Fitting a nanobody to a DUF4911 protein

A proline sits in a loop just past a helix of our target, a DUF4911 domain-containing protein from Rhodospirillales. That loop and the neighboring helices form the site for the nanobody variants compared here.

Target sequence, possibly one domain of the protein: MELVYVYPAERGRGVEAEIVGILRDRFGTVVQTGREERDAERGDRMDVLVTLEVSNDKVEAALTALRAHPLVIDAAARSFGERV

Starting nanobody: EVQLLESGGGEVQPGGSLRLSCAASGFTDSFSFMSWYRQAPGKQREWVSTISTGGYTNYAESVKGRFTISRDNAKNTLYLQMSSLRAEDTAVYYCAAVDLGLGDDPSVSRDNPPYWGQGTLVTVKP

Structure prediction before any mutation:
Amino acid sequence: MELVYVYPAERGRGVEAEIVGILRDRFGTVVQTGREERDAERGDRMDVLVTLEVSNDKVEAALTALRAHPLVIDAAARSFGERV
Amino acid sequence: EVQLLESGGGEVQPGGSLRLSCAASGFTDSFSFMSWYRQAPGKQREWVSTISTGGYTNYAESVKGRFTISRDNAKNTLYLQMSSLRAEDTAVYYCAAVDLGLGDDPSVSRDNPPYWGQGTLVTVKP
């Protein structure tokens, strides 16, 4: 299952390593499969969209952890072929 | 069992500063997230700030620039440095924590953490 999360680019790329570490420590196998910088919806900042692959049985717990992170603006499970 | 104990509350004049502490016991690792909440008289509890185990932070807009959250993972202690205090900051301040690896229910994360302290009162005199 693919998950995506978004964080503000200005906060630094180190947050990606922390997120992967937290998820792997708690939920096992997690793979970061993509990264895309994009303008925020209002155009007032640059955001980073990060794509992860997680086991199907961990999807809800991983989403809750992503949404709990102080720098994560948004997180969602992504349908096959859908972009966030 | 995990226990959280807040301290550092008291009375202060407007524009003053206080530093709150929250000591965790019964837990040997670092919590995934630790937070401060507050509840003013007659109001609902509101989120103030959260810090991750690696030190990433976010704040409620009403306190941004005035409050600083920090933690000492080796001591399992959470801090809140409050500056430029206003009457509107008068509240009971609560420490909260979650560790997803302890089997905590995902629905009780930042919005409803499974571990809470008893609170410490901060009064900013008018």
């Amino acid at each position: 299952m693919e998950l995506v999360y978004v964080y503000p680019a200005e906060r630094g790329r180190g947050v990606e390593a922390e997120i992967v570490g937290i998820l792997r420590d708690r939920f096992g196998t997690v793979v970061q499969t993509g990264r895309e910088e994009r303008d925020a919806e209002r155009g007032d900042r640059m955001d980073v969209l990060v794509t992860l692959e997680v086991s199907n049985d961990k999807v809800e717990a991983a989403l809750t952890a992503l949404r709990a992170h102080p720098l994560v603006i948004d997180a969602a499970a992504r349908s096959f072929g859908e972009r966030v | 069992e995990v226990q959280l104990l807040e301290s550092g509350g008291g009375e202060v004049q407007p524009g003053g500063s206080l530093r709150l502490s929250c000591a965790a016991s019964g837990f040997t690792d670092s919590f995934s997230f630790m937070s401060w909440y507050r509840q003013a008289p007659g109001k609902q509890r509101e989120w103030v700030s959260t810090i991750s185990t690696g030190g990433y932070t976010n704040y409620a807009e009403s306190v941004k620039g005035r409050f600083t959250i920090s933690r000492d993972n080796a001591k399992n202690t959470l801090y809140l440095q409050m500056s430029s205090l206003r009457a509107e900051d008068t509240a009971v301040y609560y420490c909260a924590a979650v560790d997803l690896g302890l089997g905590d229910d995902p629905s009780v994360s930042r919005d409803n953490p499974p571990y809470w302290g008893q609170g410490t009162l901060v009064t900013v005199k008018p």

All structures and effects here are computed from models of the binding interface, not measured. Numbering runs sequentially along each chain, without an antibody scheme.

In the starting model, the nanobody's Phe33, Thr50, Ser52 and Asn58 gather around that proline, target Pro70. Of the three binding loops, CDR2 also hydrogen bonds to target Glu18 and Arg11, CDR1 rests on target Ala68 and His69, and CDR3 reaches target Arg26, Ala65 and Ala68. Every mutation is in the nanobody, and each mutant is compared with its parent, the best design so far.

Problem: What does G101L, in CDR3, do?

Solution: It is predicted to impair binding, so the parent stays. Gly101 only grazes target Arg26, and with leucine the complex cannot be modelled reliably. The loop may struggle to accommodate so large a side chain.

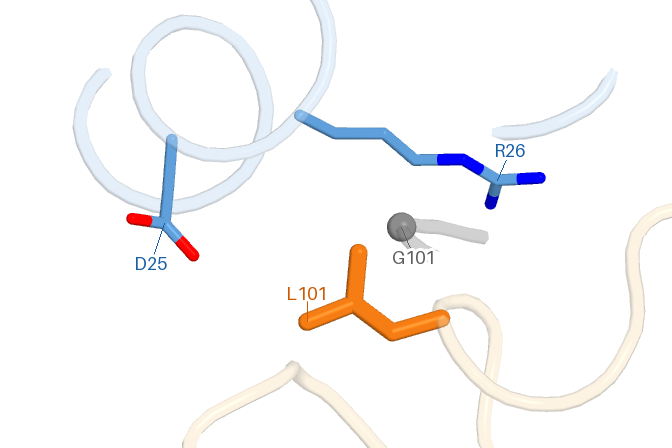
G101L beside target Asp25 and Arg26, with the old side chain gray, the new one orange and target residues blue. Each close-up shows one of several predicted models, with close polar atoms joined by dashes; the text counts only contacts that most of the models share.

Problem: How does T57N+G103V, spanning CDR2 and CDR3, fare?

Solution: It is predicted to bind far better and becomes the parent. Asn57 keeps the backbone hydrogen bond that threonine made to target Arg11. Val103 brushes target Arg26 and Phe27, where glycine had no stable contact. Nearby, binder Phe33 gains target Ile22 and binder Ser52 gains target His69, while binder Asp99 loses its salt bridge to Arg26. Added packing may outweigh that loss, but neither mutation can be credited alone.

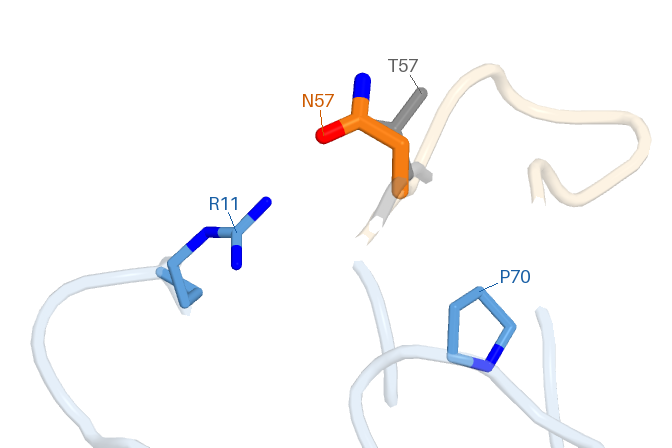
T57N with target Arg11 and Pro70.

Problem: What comes of V98I+D104A, both in CDR3?

Solution: The predicted effect is positive, and both mutations carry forward. The larger Ile98 just reaches target Ala68, whereas valine had no regular partner. Position 104 makes no lasting contact before or after, and binder Ser52 slips off target His69. These small shifts do not explain the gain.

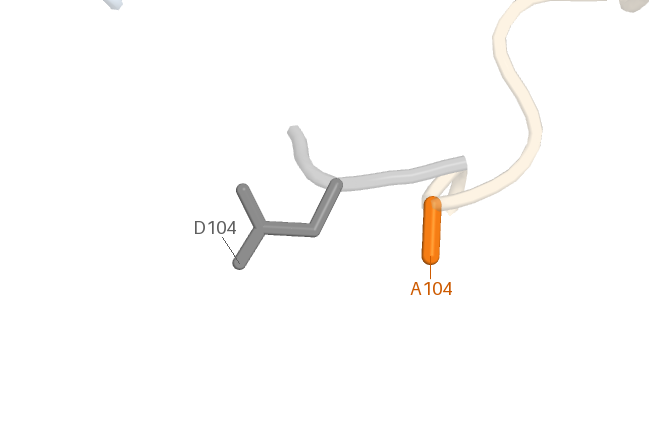
D104A, with the old binder laid onto the new pose and no target residue near enough to draw.

Problem: What happens with F31R+L100V, in CDR1 and CDR3?

Solution: This pair is predicted to destabilize the complex and is dropped. Phe31 lay across target Gly21, Ile22 and Asp25; arginine keeps only Asp25, adding a salt bridge. Val100 holds target Ala65 and gains Ile22 but gives up leucine's contacts with target Arg26, whose hydrogen bond passes to the backbone of binder Gly101. Binder Phe33 also leaves target Pro70. The new charge pair may not repay the lost packing.

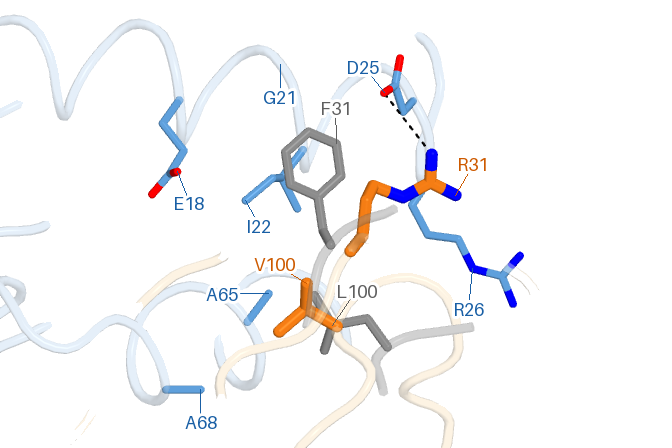
F31R+L100V among target Gly21, Ile22, Asp25, Arg26 and Ala65.

Problem: How does the CDR1 mutation D29A compare?

Solution: It is predicted to be harmless, with no gain, and the parent stays. Asp29 formed a salt bridge with target Arg26 but also sat near the negative charge of target Asp25. Alanine removes both the attraction and the repulsion, which may roughly cancel.

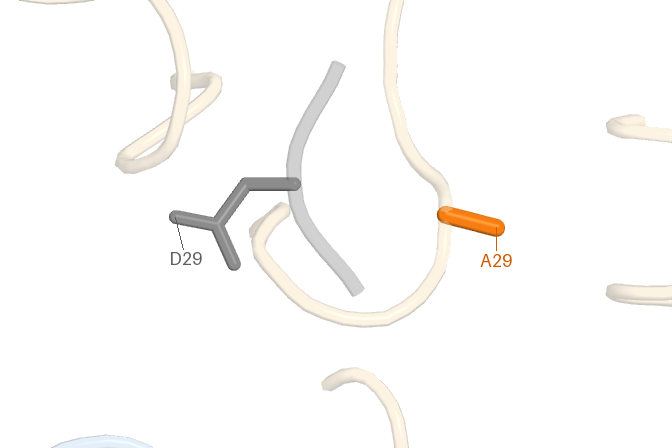
D29A, with the old binder overlaid on the new pose and no target residue in drawing range.

Problem: What is the effect of S52T+Y56F in CDR2?

Solution: Predicted binding is about the same, so neither is kept. Thr52 preserves serine's hydrogen bond to target Glu18 and contact with Pro70, and adds packing against target Glu18 and His69. Phe56 still covers target Gly14, Val15, Glu18 and Leu71, but loses His69 and, lacking a hydroxyl, the hydrogen bonds to the Gly14 and Val15 backbone. The mutations may each be tolerated or may offset one another.

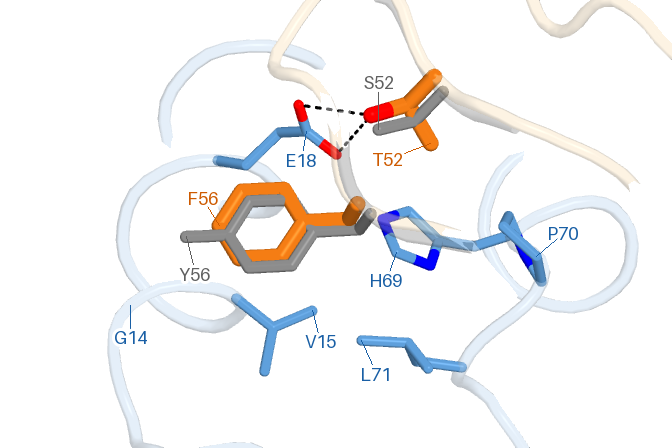
S52T+Y56F against target Gly14, Val15, Glu18, His69, Pro70 and Leu71.

Problem: What does F31S do in CDR1?

Solution: The predicted effect is neutral, and the parent is retained. Serine trades the ring's packing on target Gly21, Ile22 and Asp25 for a hydrogen bond to target Arg26. Binder Leu100 moves from target Ala65 to Ile22, perhaps covering some of the nonpolar surface left bare.

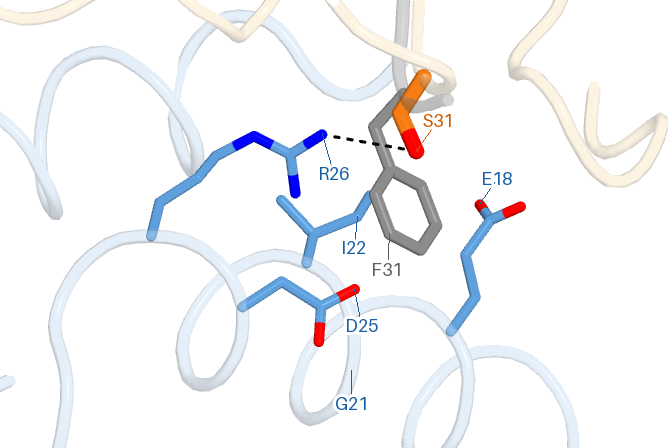
F31S near target Gly21, Ile22, Asp25 and Arg26.

Problem: How about F33N+S52D, across CDR1 and CDR2?

Solution: The pair is predicted to be very harmful and is discarded. In the parent, Phe33 touches target Ile22, Ala68, His69 and Pro70, while Ser52 hydrogen bonds to target Glu18. The mutant yields no dependable pose. Losing an aromatic ring and placing an acid beside Glu18 are both plausible causes.

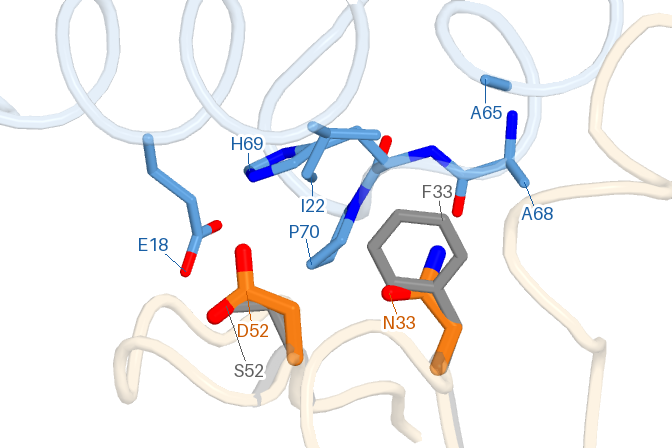
F33N+S52D laid onto the parent's pose, with target Glu18, Ile22, Ala68, His69 and Pro70.

Problem: What follows from N58D in CDR2?

Solution: The mutant is predicted to bind worse, so Asn58 stays. Aspartate still rests on target Pro70 and gains a salt bridge to target Arg11, but loses the hydrogen bond to the proline's backbone. Asparagine's amide can donate a hydrogen to that carbonyl oxygen, and a carboxylate cannot. Binder Phe31 also loses its packing on target Ile22 and Asp25.

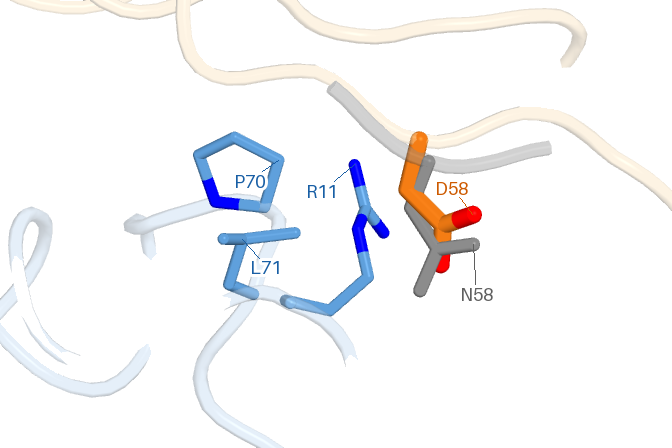
N58D with target Arg11, Pro70 and Leu71.

Problem: And N58I, at the same position?

Solution: It is predicted to impair binding severely and is set aside. Isoleucine keeps the contact with target Pro70, but its hydrocarbon side chain offers neither asparagine's hydrogen bond nor aspartate's salt bridge. Packing alone appears insufficient here.

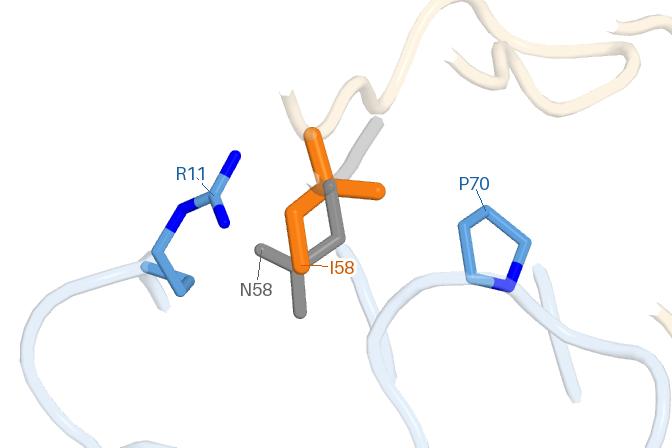
N58I beside target Arg11 and Pro70.

Problem: How does the CDR2 pair S52L+N58Q perform?

Solution: The predicted effect is strongly negative, and the parent stands. Its Ser52 and Asn58 hydrogen bond to target Glu18 and Pro70 respectively; the mutant cannot be placed with confidence. Leucine has no hydroxyl, and glutamine holds its amide one carbon farther out, so either could upset a close fit.

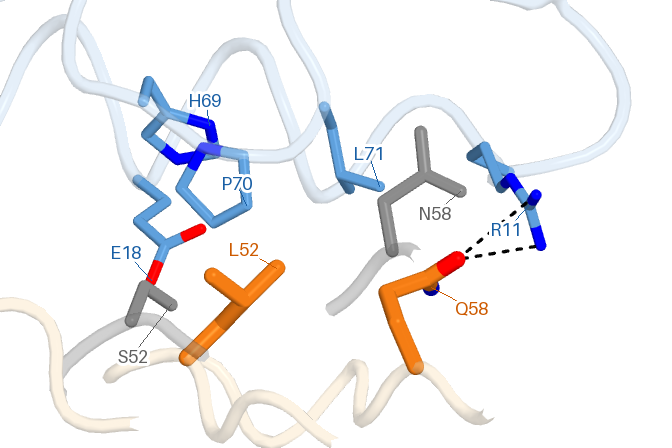
S52L+N58Q among target Arg11, Glu18, His69, Pro70 and Leu71.

Problem: What does F33S+S52D, in CDR1 and CDR2, bring?

Solution: It is predicted to destabilize the complex greatly and is not kept. No trustworthy pose emerges. Serine is probably too small to replace the ring's packing around target Pro70, and Asp52 would again face target Glu18. Because both Phe33 mutants include S52D, the cost of losing the ring alone is unknown.

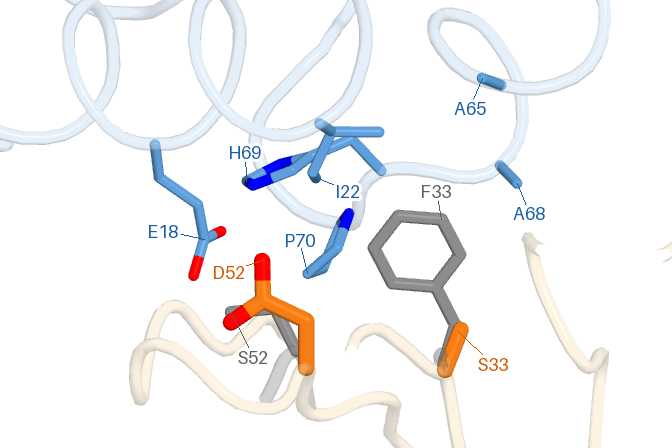
F33S+S52D laid onto the parent's pose, near target Glu18, Ile22, Ala68, His69 and Pro70.

Problem: Where does N58W, in CDR2, rank?

Solution: This mutant is predicted to bind far worse and is rejected. Asparagine both touched and hydrogen bonded to target Pro70, whereas tryptophan leaves the binding geometry uncertain. Its double ring is probably too bulky to reproduce that arrangement.

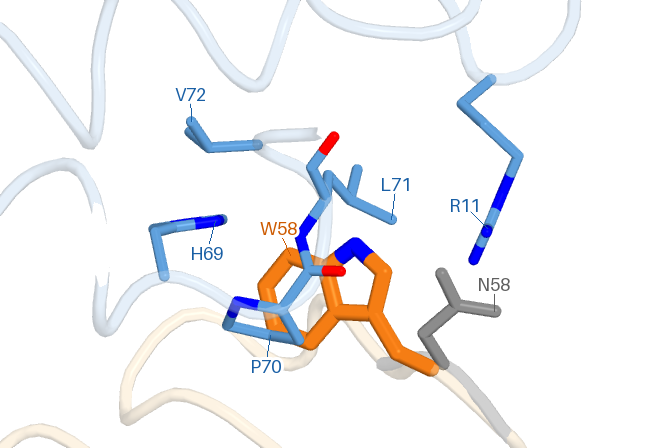
N58W laid onto the parent's pose, with target Arg11, His69, Pro70, Leu71 and Val72.

Problem: What happens with D29F in CDR1?

Solution: It is predicted to improve binding, giving a new parent. Aspartate's attraction to target Arg26 and repulsion from target Asp25 disappear, and Phe29 makes no persistent contact itself. Binder Phe31, Ser52 and Thr53 gain packing on target Arg26, His69 and Ile22 respectively, while binder Phe33, Tyr56 and Leu100 lose it on target Pro70, His69 and Arg26. Alanine removed the same charge without benefit, so the ring may act indirectly by reshaping the loop.

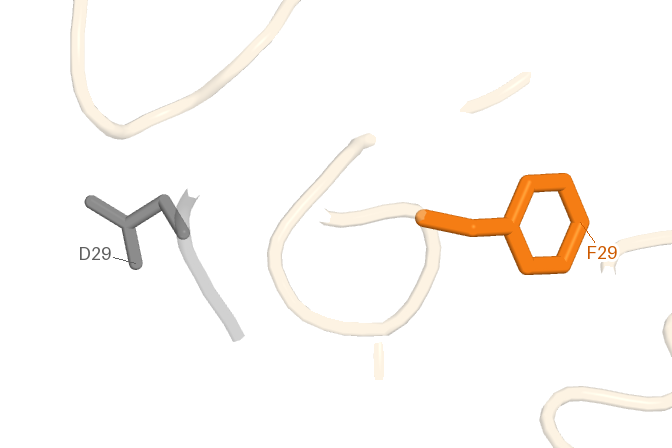
D29F, with the old binder laid onto the new pose and no target residue close enough to show.

Problem: How does L102R, in CDR3, compare?

Solution: Predicted binding is essentially unchanged, so Leu102 remains. Leucine had no consistent contact, and arginine merely skims target Arg26. New hydrogen bonds from binder Thr53 to target Glu18 and between binder Val103's backbone and Arg26 bring no evident advantage.

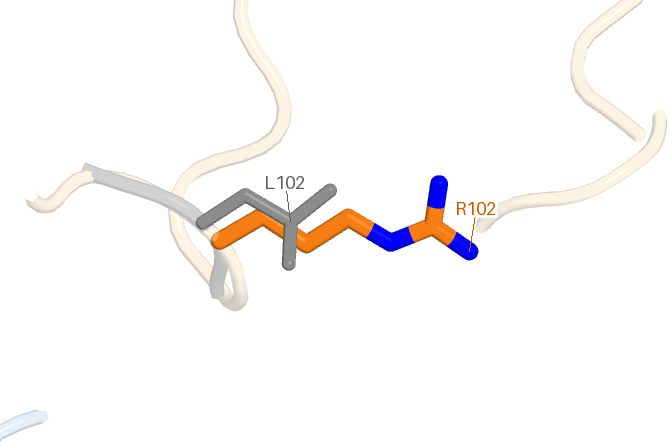
L102R, with no target residue near enough to draw.

Problem: What does G101T do in CDR3?

Solution: It is predicted to be helpful and is carried forward. Threonine makes the same backbone hydrogen bond to target Arg26 as glycine does in the parent, so contacts do not explain the gain. A small branched side chain might steady the loop where leucine was too large, although leucine was tried in a different parent.

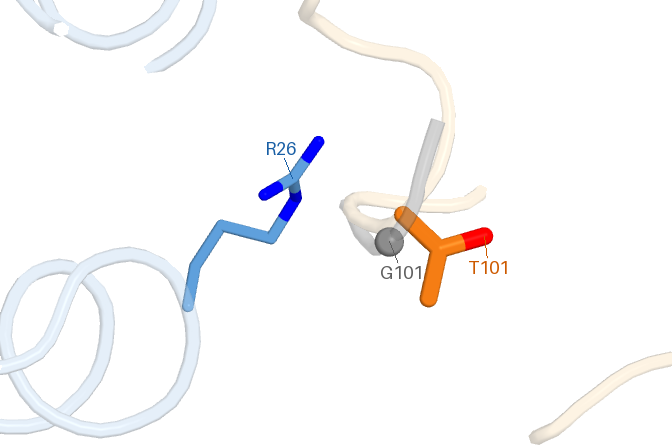
G101T beside target Arg26.

The best design overall is D29F+T57N+V98I+G101T+G103V+D104A, which is predicted to bind far better than the start and has a confidently modelled interface.

Its sequence: EVQLLESGGGEVQPGGSLRLSCAASGFTFSFSFMSWYRQAPGKQREWVSTISTGGYNNYAESVKGRFTISRDNAKNTLYLQMSSLRAEDTAVYYCAAIDLTLVADPSVSRDNPPYWGQGTLVTVKP

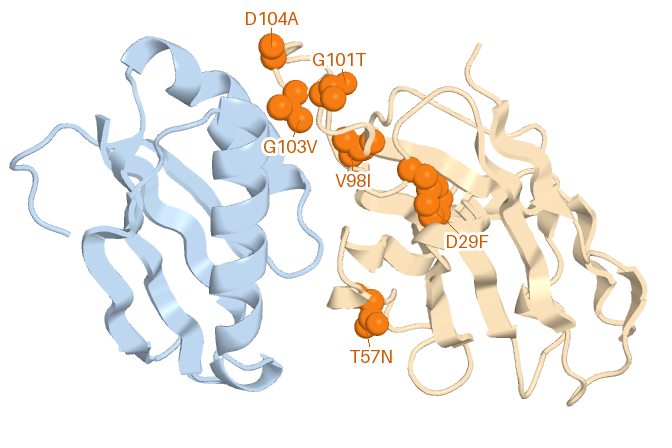
The whole final complex, with the target pale blue, the binder pale orange and side chains that differ from the start as orange spheres.

So what does this target want? Around target Pro70 and Glu18, the predictions favor compact, neutral hydrogen bond donors. Binder Asn58 is the clearest case, outranking aspartate, isoleucine and tryptophan. Binder position 52 suits a small hydroxyl side chain, and every pair placing an acid or leucine there fared far worse. Aromatic rings flank this center, with binder Phe33 on target Ile22, Ala68 and His69, and binder Tyr56 on target Gly14, Val15, Glu18 and Leu71. Keeping both rings is consistent with the predictions, though neither position was changed alone. Binder position 31 accepts phenylalanine or serine.

In CDR3, the favored model offers backbone hydrogen bonds from Leu100 and Thr101 to target Arg26, and sets the nonpolar Val103 against target Ala61, Thr64 and Ala65. The predictions also favor phenylalanine at binder position 29, despite its lack of steady contact. They argue against leucine at binder position 101, and against giving up a well-placed hydrogen bond or nonpolar packing merely to gain a salt bridge.